Substitutions in a minibinder against a Bacillota exonuclease

The target is an exonuclease from Bacillota, or possibly one domain of it: MVEHRFLAIDFEIANRNMASACSVGIVVFEDGVLVEQFYHLIKPHPTLRRFDEDFIDIHHITPDDVADACEFDALWPSLKPYFEDTYCVAHNAAFDAKVLVSLMNLYDLEDRAFYFVDTVKLSRKVFRFLPNHKLNTVAQALQLNLDHHHALSDSIAAASIVNQLMVLASEFEVKSLCETLGVGIERYVTWE

The starting design is a 64-residue minibinder: MVDFKPFDFSKESNEESIKKVKEALGMTEEEFDKFQEALKSGDYDAADKVLGRAIHRRAEELLQ

The predicted pose of the binder on its target:
């Protein structure tokens, strides 16, 4: 693992199936600097192309928006290098980790593990005064501007939470930050 | 898009980054030191009280 590097990721999904991703946002931080960012619409798998209106109301991605996008299996070769030896960060990490693993399994892409840090759990340790730990609530407390429910914007916000906590705790590696805050790094594996 | 400036963690940037976070959140040196001491001892309730006061004070300032 590259200890001064982390990747923040956010998915939006079309329906309740965890493999129904319709967008992905990724940012990579190295030594506190945003070094990579990636945003792409995703055309869901043919069996998962129903878009629920409740989800459209949240993220504003429609079937027409993704009509010419590639599916996740075509996108994965472009994403794979970002995940090599890298901790993943997400707000409510179990959700994005399950989306990712479900996509990997759906397309039979590869057997591997992903290591996630949940910024909700970090926030619950340090920001106990907040009424809730939703991304926009935490971002507002840290004076971060964000475009709610956009995968890239939400990824930047999650990465910024980690970045600010690293400075506040004077713990500049993901592992040492998690140790100091008493938050576990969660392992998710494909096909298991 | 999110209006965001990441902190550079280089040797000199660590001290500069700490200064910028304190300024953004309106934390005094004493508050920051108390926050750090609470974290090191695992007293997350104490850390929360220090940080929460600073954030609420700053939020009220920005509304004016």
């Amino acid at each position: 693992m590259v200890e001064h590097r982390f990747l923040a990721i956010d998915f939006e999904i079309a329906n309740r199936n965890m493999a129904s991703a319709c967008s992905v946002g990724i940012v990579v931080f190295e030594d506190g600097v945003l070094v990579e960012q990636f945003y792409h619409l995703i055309k869901p798998h043919p069996t998962l192309r129903r878009f629920d209106e409740d989800f459209i109301d949240i993220h504003h991605i429609t079937p027409d928006d993704v009509a010419d996008a590639c599916e996740f299996d075509a996108l994965w070769p472009s994403l794979k290098p970002y995940f090599e030896d890298t901790y993943c960060v997400a707000h409510n990490a179990a959700f994005d980790a399950k989306v990712l693993v479900s996509l990997m399994n759906l397309y039979d892409l590869e057997d591997r593990a992903f290591y996630f840090v949940d910024t909700v759990k970090l926030s619950r340790k340090v920001f106990r005064f907040l009424p809730n730990h939703k991304l926009n609530t935490v971002a507002q407390a840290l004076q971060l501007n964000l475009d709610h429910h956009h995968a890239l914007s939400d990824s930047i916000a999650a990465a910024s939470i980690v970045n600010q906590l690293m400075v506040l705790a004077s713990e500049f590696e993901v592992k040492s930050l998690c140790e100091t805050l008493g938050v576990g790094i969660e392992r998710y594996v494909t096909w298991e | 898009m999110v209006d965001f400036k990441p902190f550079d963690f280089s040797k000199e940037s660590n001290e500069e980054s700490i200064k910028k976070v304190k300024e953004a959140l309106g934390m005094t040196e004493e508050e920051f030191d108390k926050f750090q001491e609470a974290l090191k001892s695992g007293d997350y309730d104490a850390a929360d009280k220090v940080l929460g006061r600073a954030i609420h004070r700053r939020a009220e300032e920005l509304l004016q």

Every structure and effect described here comes from computational prediction, without laboratory measurement.

The first mutant has lysine in place of Gln36, phenylalanine in place of Leu39 and methionine in place of Ile55. Gln36 hydrogen-bonds to target Leu168 and Ser170, Leu39 rests against target Ala169 and Leu181, and Ile55 against target Phe129. This mutant is expected to bind far less avidly than the starting design. It cannot be placed reliably on the target, so no single substitution can be blamed.

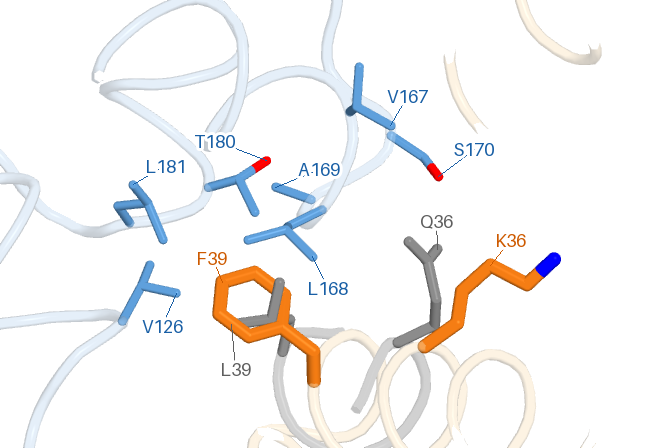
Phenylalanine in place of Leu39 and lysine in place of Gln36 near target Leu168, Ala169 and Leu181, with old side chains gray, new ones orange and target residues blue. The close-ups each come from a single predicted structure, whose polar contacts are dashed; the discussion ignores those that don't recur across predictions.

The next mutant puts histidine in place of Phe7, glutamate in place of Asp8 and methionine in place of Gln36. Phe7 contacts target Gly32, Gln164 and Val167, and Asp8 meets target Val33. The binder is now predicted to bind far less readily, again without a dependable pose. Both mutants so far remove Gln36, which may implicate its hydrogen bonds.

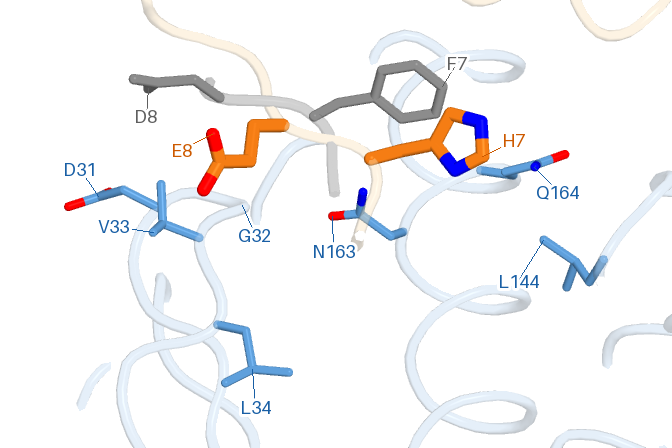
Histidine in place of Phe7 and glutamate in place of Asp8, overlaid on the earlier pose near target Gly32, Val33 and Gln164.

Valine in place of Ile18, histidine in place of Ala24 and serine in place of Asp48 come together. Ile18 lies against target Val167, Ala24 grazes target Gln143, and Asp48 hydrogen-bonds to the target backbone at Arg128 and Phe129. The change seems to help predicted binding greatly, and this becomes the working design. His24 hydrogen-bonds to target Leu142, Gln143 and Gln164, and Ser48 to the target backbone at Val126 and Arg128, while Val18 makes little contact. The added bonds may contribute, or a small neutral residue may suit that backbone better than a carboxylate.

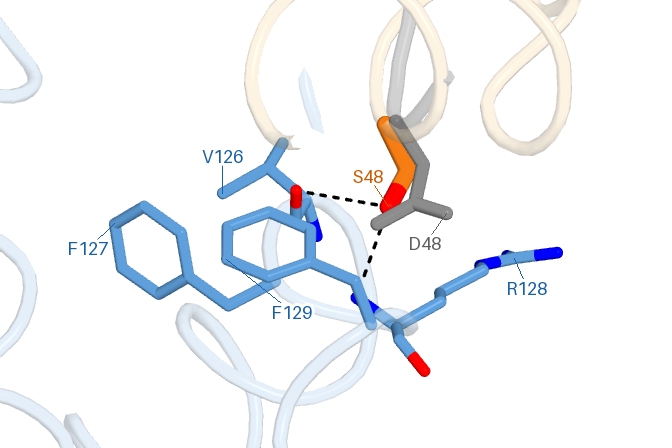
Serine in place of Asp48 beside target Val126, Arg128 and Phe129.

Next come isoleucine in place of Val21, threonine in place of Phe35, arginine in place of Lys40 and lysine in place of Ala46. Val21 and Phe35 both touch target Leu168, Lys40 bonds to target Ala169 and Glu171, and Ala46 has no lasting contact. The mutant is predicted to bind more avidly than the working design, and all four substitutions are kept. Ile21 additionally reaches target Gln164, and Arg40 retains the salt bridge to target Glu171 while adding a bond to the backbone of target Ser170. Either could explain the gain, since Thr35 makes little contact and Lys46 none.

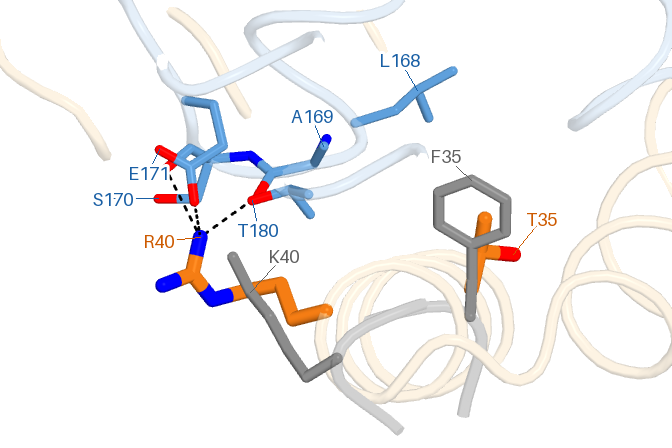
Arginine in place of Lys40 and threonine in place of Phe35 near target Leu168, Ser170 and Glu171.

Another mutant has asparagine in place of Asp3, tryptophan in place of Phe4 and tyrosine in place of Gln36. Asp3 hydrogen-bonds to target Asn145, Phe4 covers target Leu144, Ser160 and Gln164, and Gln36 bonds to the target backbone. The binder is expected to bind as before, and the working design stands. Trp4 adds target Asn163, while Asn3 and Tyr36 lose the hydrogen bonds. Those of Gln36 therefore appear dispensable, at least in this combination.

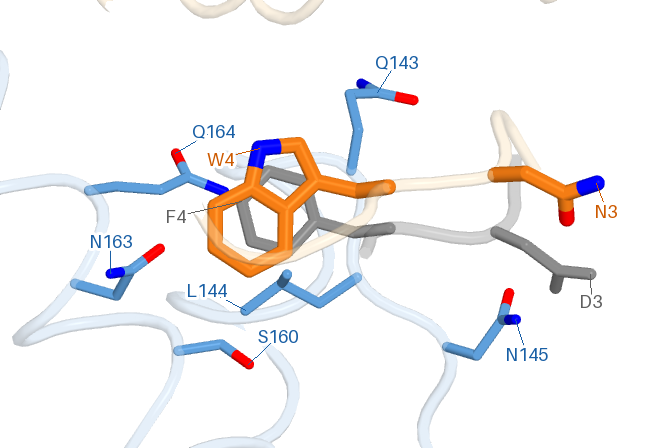
Tryptophan in place of Phe4 and asparagine in place of Asp3 near target Asn145, Ser160 and Asn163.

Glutamate in place of Asp3 alone lengthens the side chain that bonds to target Asn145. The substitution seems to do nothing for predicted binding and is dropped. Glu3 only brushes that asparagine, suggesting that the bond contributes little.

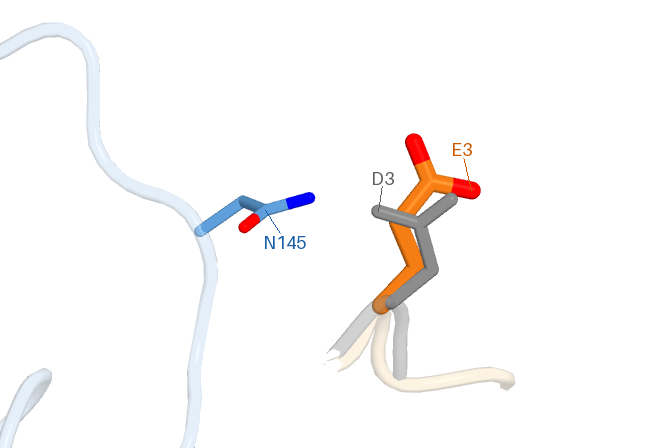
Glutamate in place of Asp3 beside target Asn145.

Threonines in place of Val2 and Phe4 accompany histidine in place of Phe9 and phenylalanine in place of Ser17. Val2 makes little contact, Phe4 sits by target Ser160, Phe9 spans target Asp31, Gly32, Met166, Val167 and Phe172, and Ser17 meets target Val167. The mutant is predicted to bind about as well as the working design, which is retained. Much of the binder's N-terminal loop lets go, while Phe17 lies against target Asn163 and Val167. New packing from the helices may offset the loss.

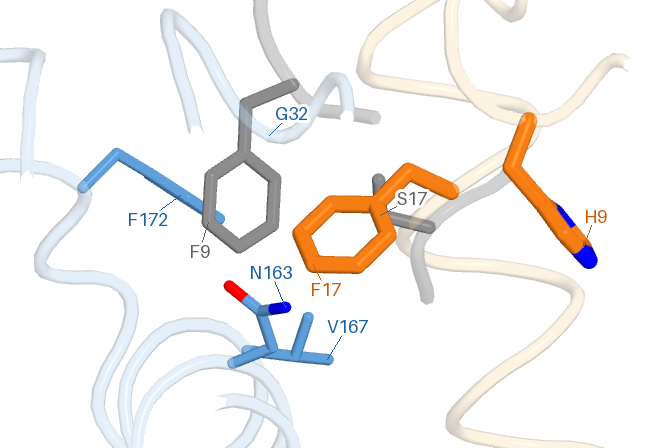
Histidine in place of Phe9 and phenylalanine in place of Ser17 near target Asn163, Val167 and Phe172, with the old binder overlaid on the new pose.

The following mutant has phenylalanine in place of Asp8, asparagine in place of Arg40, serine in place of Asp45 and valine in place of Leu62. Arg40 and Asp45 form salt bridges with target Glu171 and Arg128, while Asp8 and Leu62 touch target Val33 and Gln143, respectively. The binder is predicted to bind far less readily, and the set is discarded. No trustworthy pose emerges, but removing both salt bridges is a plausible cause.

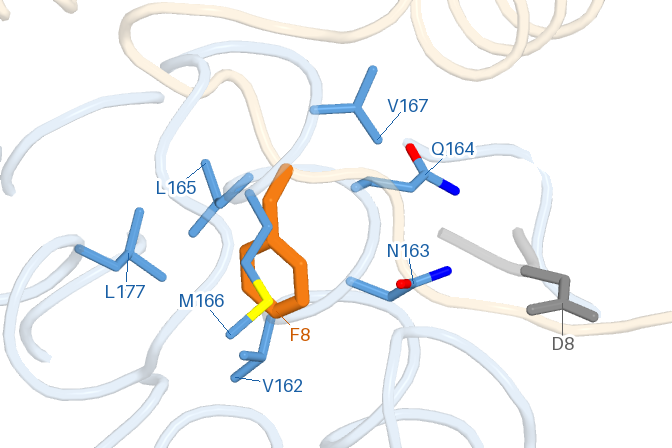
Phenylalanine in place of Asp8, overlaid on the earlier pose near target Asn163, Met166 and Val167.

Leucine in place of Phe7 is combined with tyrosine in place of Asp8, isoleucine in place of Val18 and asparagine in place of Ala59. Phe7 contacts target Gln164 and Val167, Asp8 meets target Val33, and the other two make little or no contact. The change seems to leave predicted binding unaltered and is not kept. Leu7 holds only target Gln164, while Tyr8 reaches target Phe29 and Leu34, so the loop may be trading contacts of similar value.

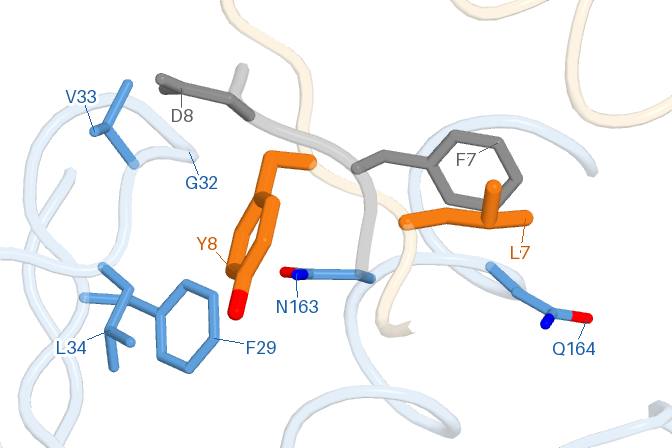
Leucine in place of Phe7 and tyrosine in place of Asp8 near target Phe29, Leu34 and Gln164, with the old binder overlaid on the new pose.

Tyrosine in place of Phe4 and valine in place of Phe9 alter the loop's contacts around target Ser160 and Met166. With them comes lysine in place of Leu39, which nestles among target Val126, Leu168, Ala169 and Leu181. This mutant is expected to bind far less avidly and is set aside. Its pose is uncertain, but the loop positions have tolerated other substitutions, so a charge in the hydrophobic site of Leu39 is the leading suspect.

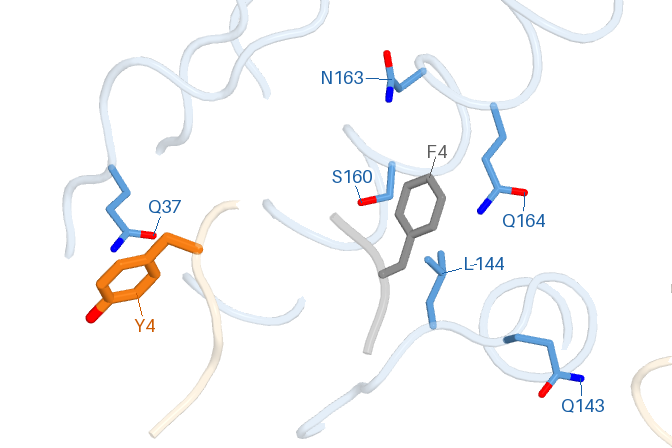
Tyrosine in place of Phe4, overlaid on the earlier pose near target Leu144, Ser160 and Gln164.

Asparagine in place of Met1, serine in place of Phe4 and arginine in place of Leu25 alter residues whose target partners include Gln140, Leu144 and Leu142, respectively. The binder is expected to bind less readily, and the working design stays. Arg25 keeps its contact and adds a hydrogen bond to target Gln164, but Asn1 and Ser4 detach and the loop loses further packing. That uncompensated loss, or a charge beside target Leu142, may be responsible.

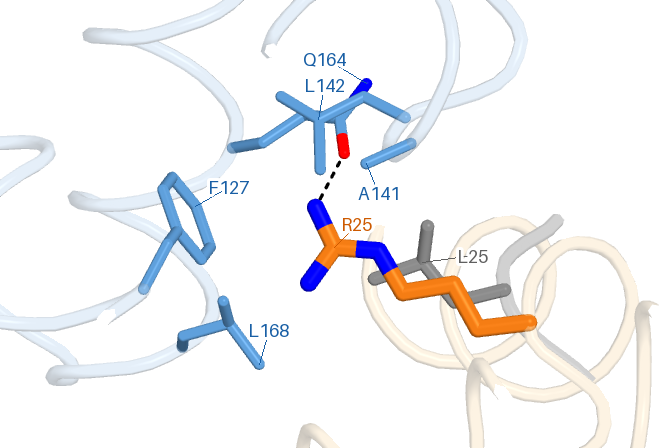
Arginine in place of Leu25 near target Leu142, Gln164 and Leu168.

Leucine in place of Lys5 changes a loop residue with no stable target contact. The substitution seems to help predicted binding and joins the working design. Leu5 only skims target Gln164, but binder Val2 gains a backbone hydrogen bond with target Gln143, and binder Phe4 shifts onto target Phe29 and Leu34. The benefit is probably indirect, arising from a rearranged loop.

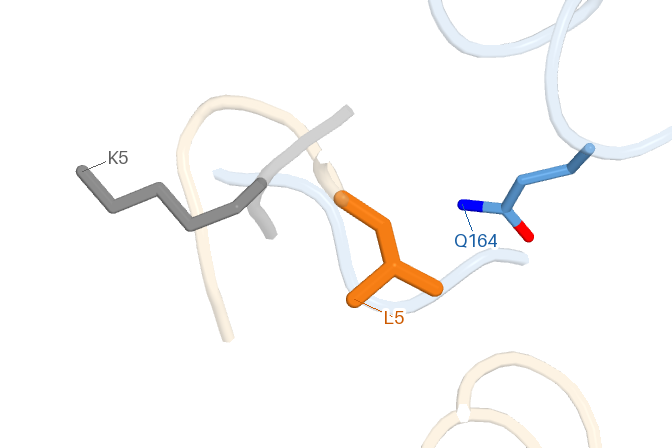
Leucine in place of Lys5 near target Gln164.

Alanine in place of Ser48 removes a hydroxyl from the residue that bonds to the target backbone at Val126, Arg128 and Phe129. The mutant is expected to bind about as well as the working design, and serine stays. Ala48 loses those bonds but still rests on target Arg128. Being small and neutral may thus matter more here than hydrogen bonding.

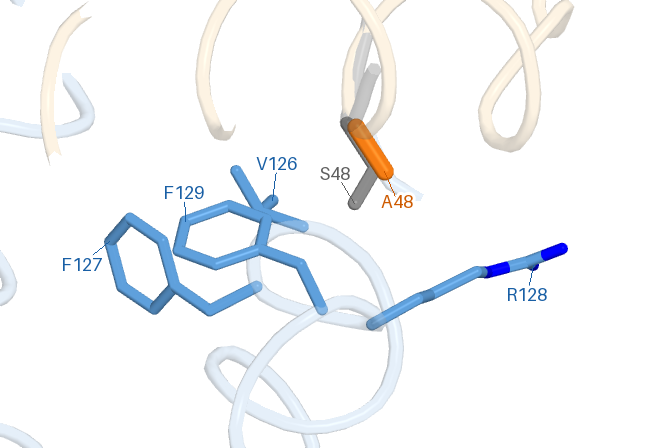
Alanine in place of Ser48 beside target Val126, Arg128 and Phe129.

Leucine in place of Val2 enlarges a residue whose backbone pairs with target Gln143 and Asn145. The binder is predicted to bind as before, and valine is retained. Leu2 lies instead against target Leu152 and Ile156, apparently exchanging hydrogen bonds for comparable hydrophobic packing.

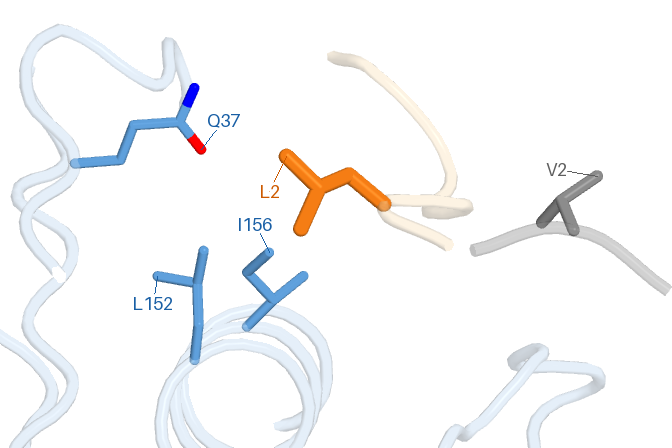
Leucine in place of Val2 near target Leu152 and Ile156, with the old binder overlaid on the new pose.

Alanine in place of His24 restores the starting residue where histidine bonds to the backbone of target Leu142 and leans on target Gln143. The reversal seems to have no effect on predicted binding and is not adopted. Ala24 scarcely reaches the target, so the histidine's contacts appear optional. This points toward replacement of Asp48 as the source of the earlier large gain, although no mutant isolates it.

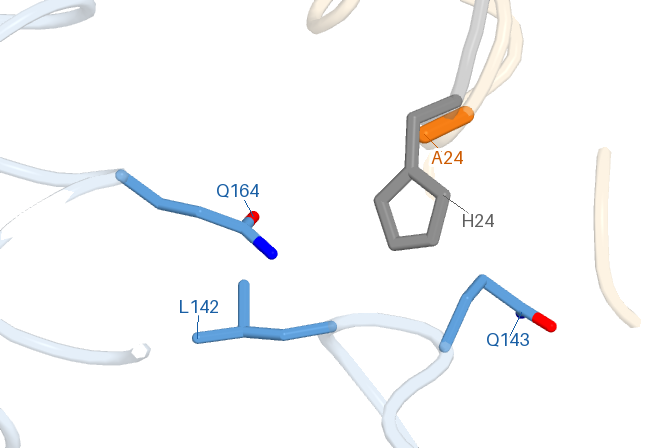
Alanine in place of His24 near target Leu142, Gln143 and Gln164.

Serine in place of Val2 puts a polar side chain on the backbone segment paired with target Gln143 and Asn145. The mutant is expected to bind about as avidly as the working design and is not carried forward. Ser2 loses the pairing and merely grazes target Asn145, again suggesting that these bonds are expendable.

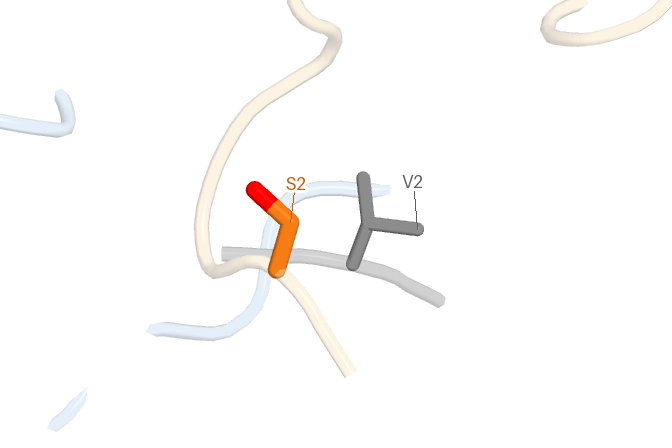
Serine in place of Val2, with the old binder overlaid on the new pose and no target residue near enough to draw.

The best design carries Leu5, Val18, Ile21, His24, Thr35, Arg40, Lys46 and Ser48, has a confidently modelled interface, and is predicted to bind far better than the starting design: MVDFLPFDFSKESNEESVKKIKEHLGMTEEEFDKTQEALRSGDYDKASKVLGRAIHRRAEELLQ

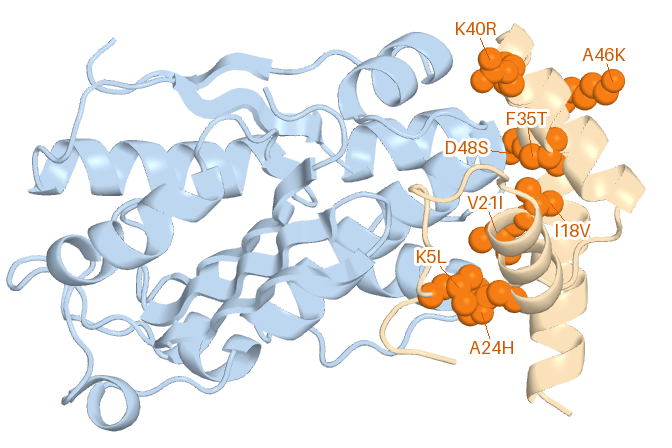
The final complex, with the target pale blue, the binder pale orange and side chains that differ from the start as orange spheres.

The predictions favor a binder whose helices cover target Val167, Leu168, Ala169 and Leu181 with hydrophobic side chains, here Ile21, Phe32 and Leu39. Binder Leu25 extends this surface to target Leu142, and binder Leu51 and Ile55 to target Phe129. Around it, they favor a positive residue at binder position 40 facing target Glu171, a negative one at 45 facing target Arg128, and a small neutral one at 48. The binder's N-terminal loop tolerates many substitutions, though leucine is preferred to lysine at position 5. Charge or extra bulk at binder position 39, loss of both salt bridges, and arginine at 25 alongside a loosened loop are best avoided, although each caution rests on mutants with several substitutions.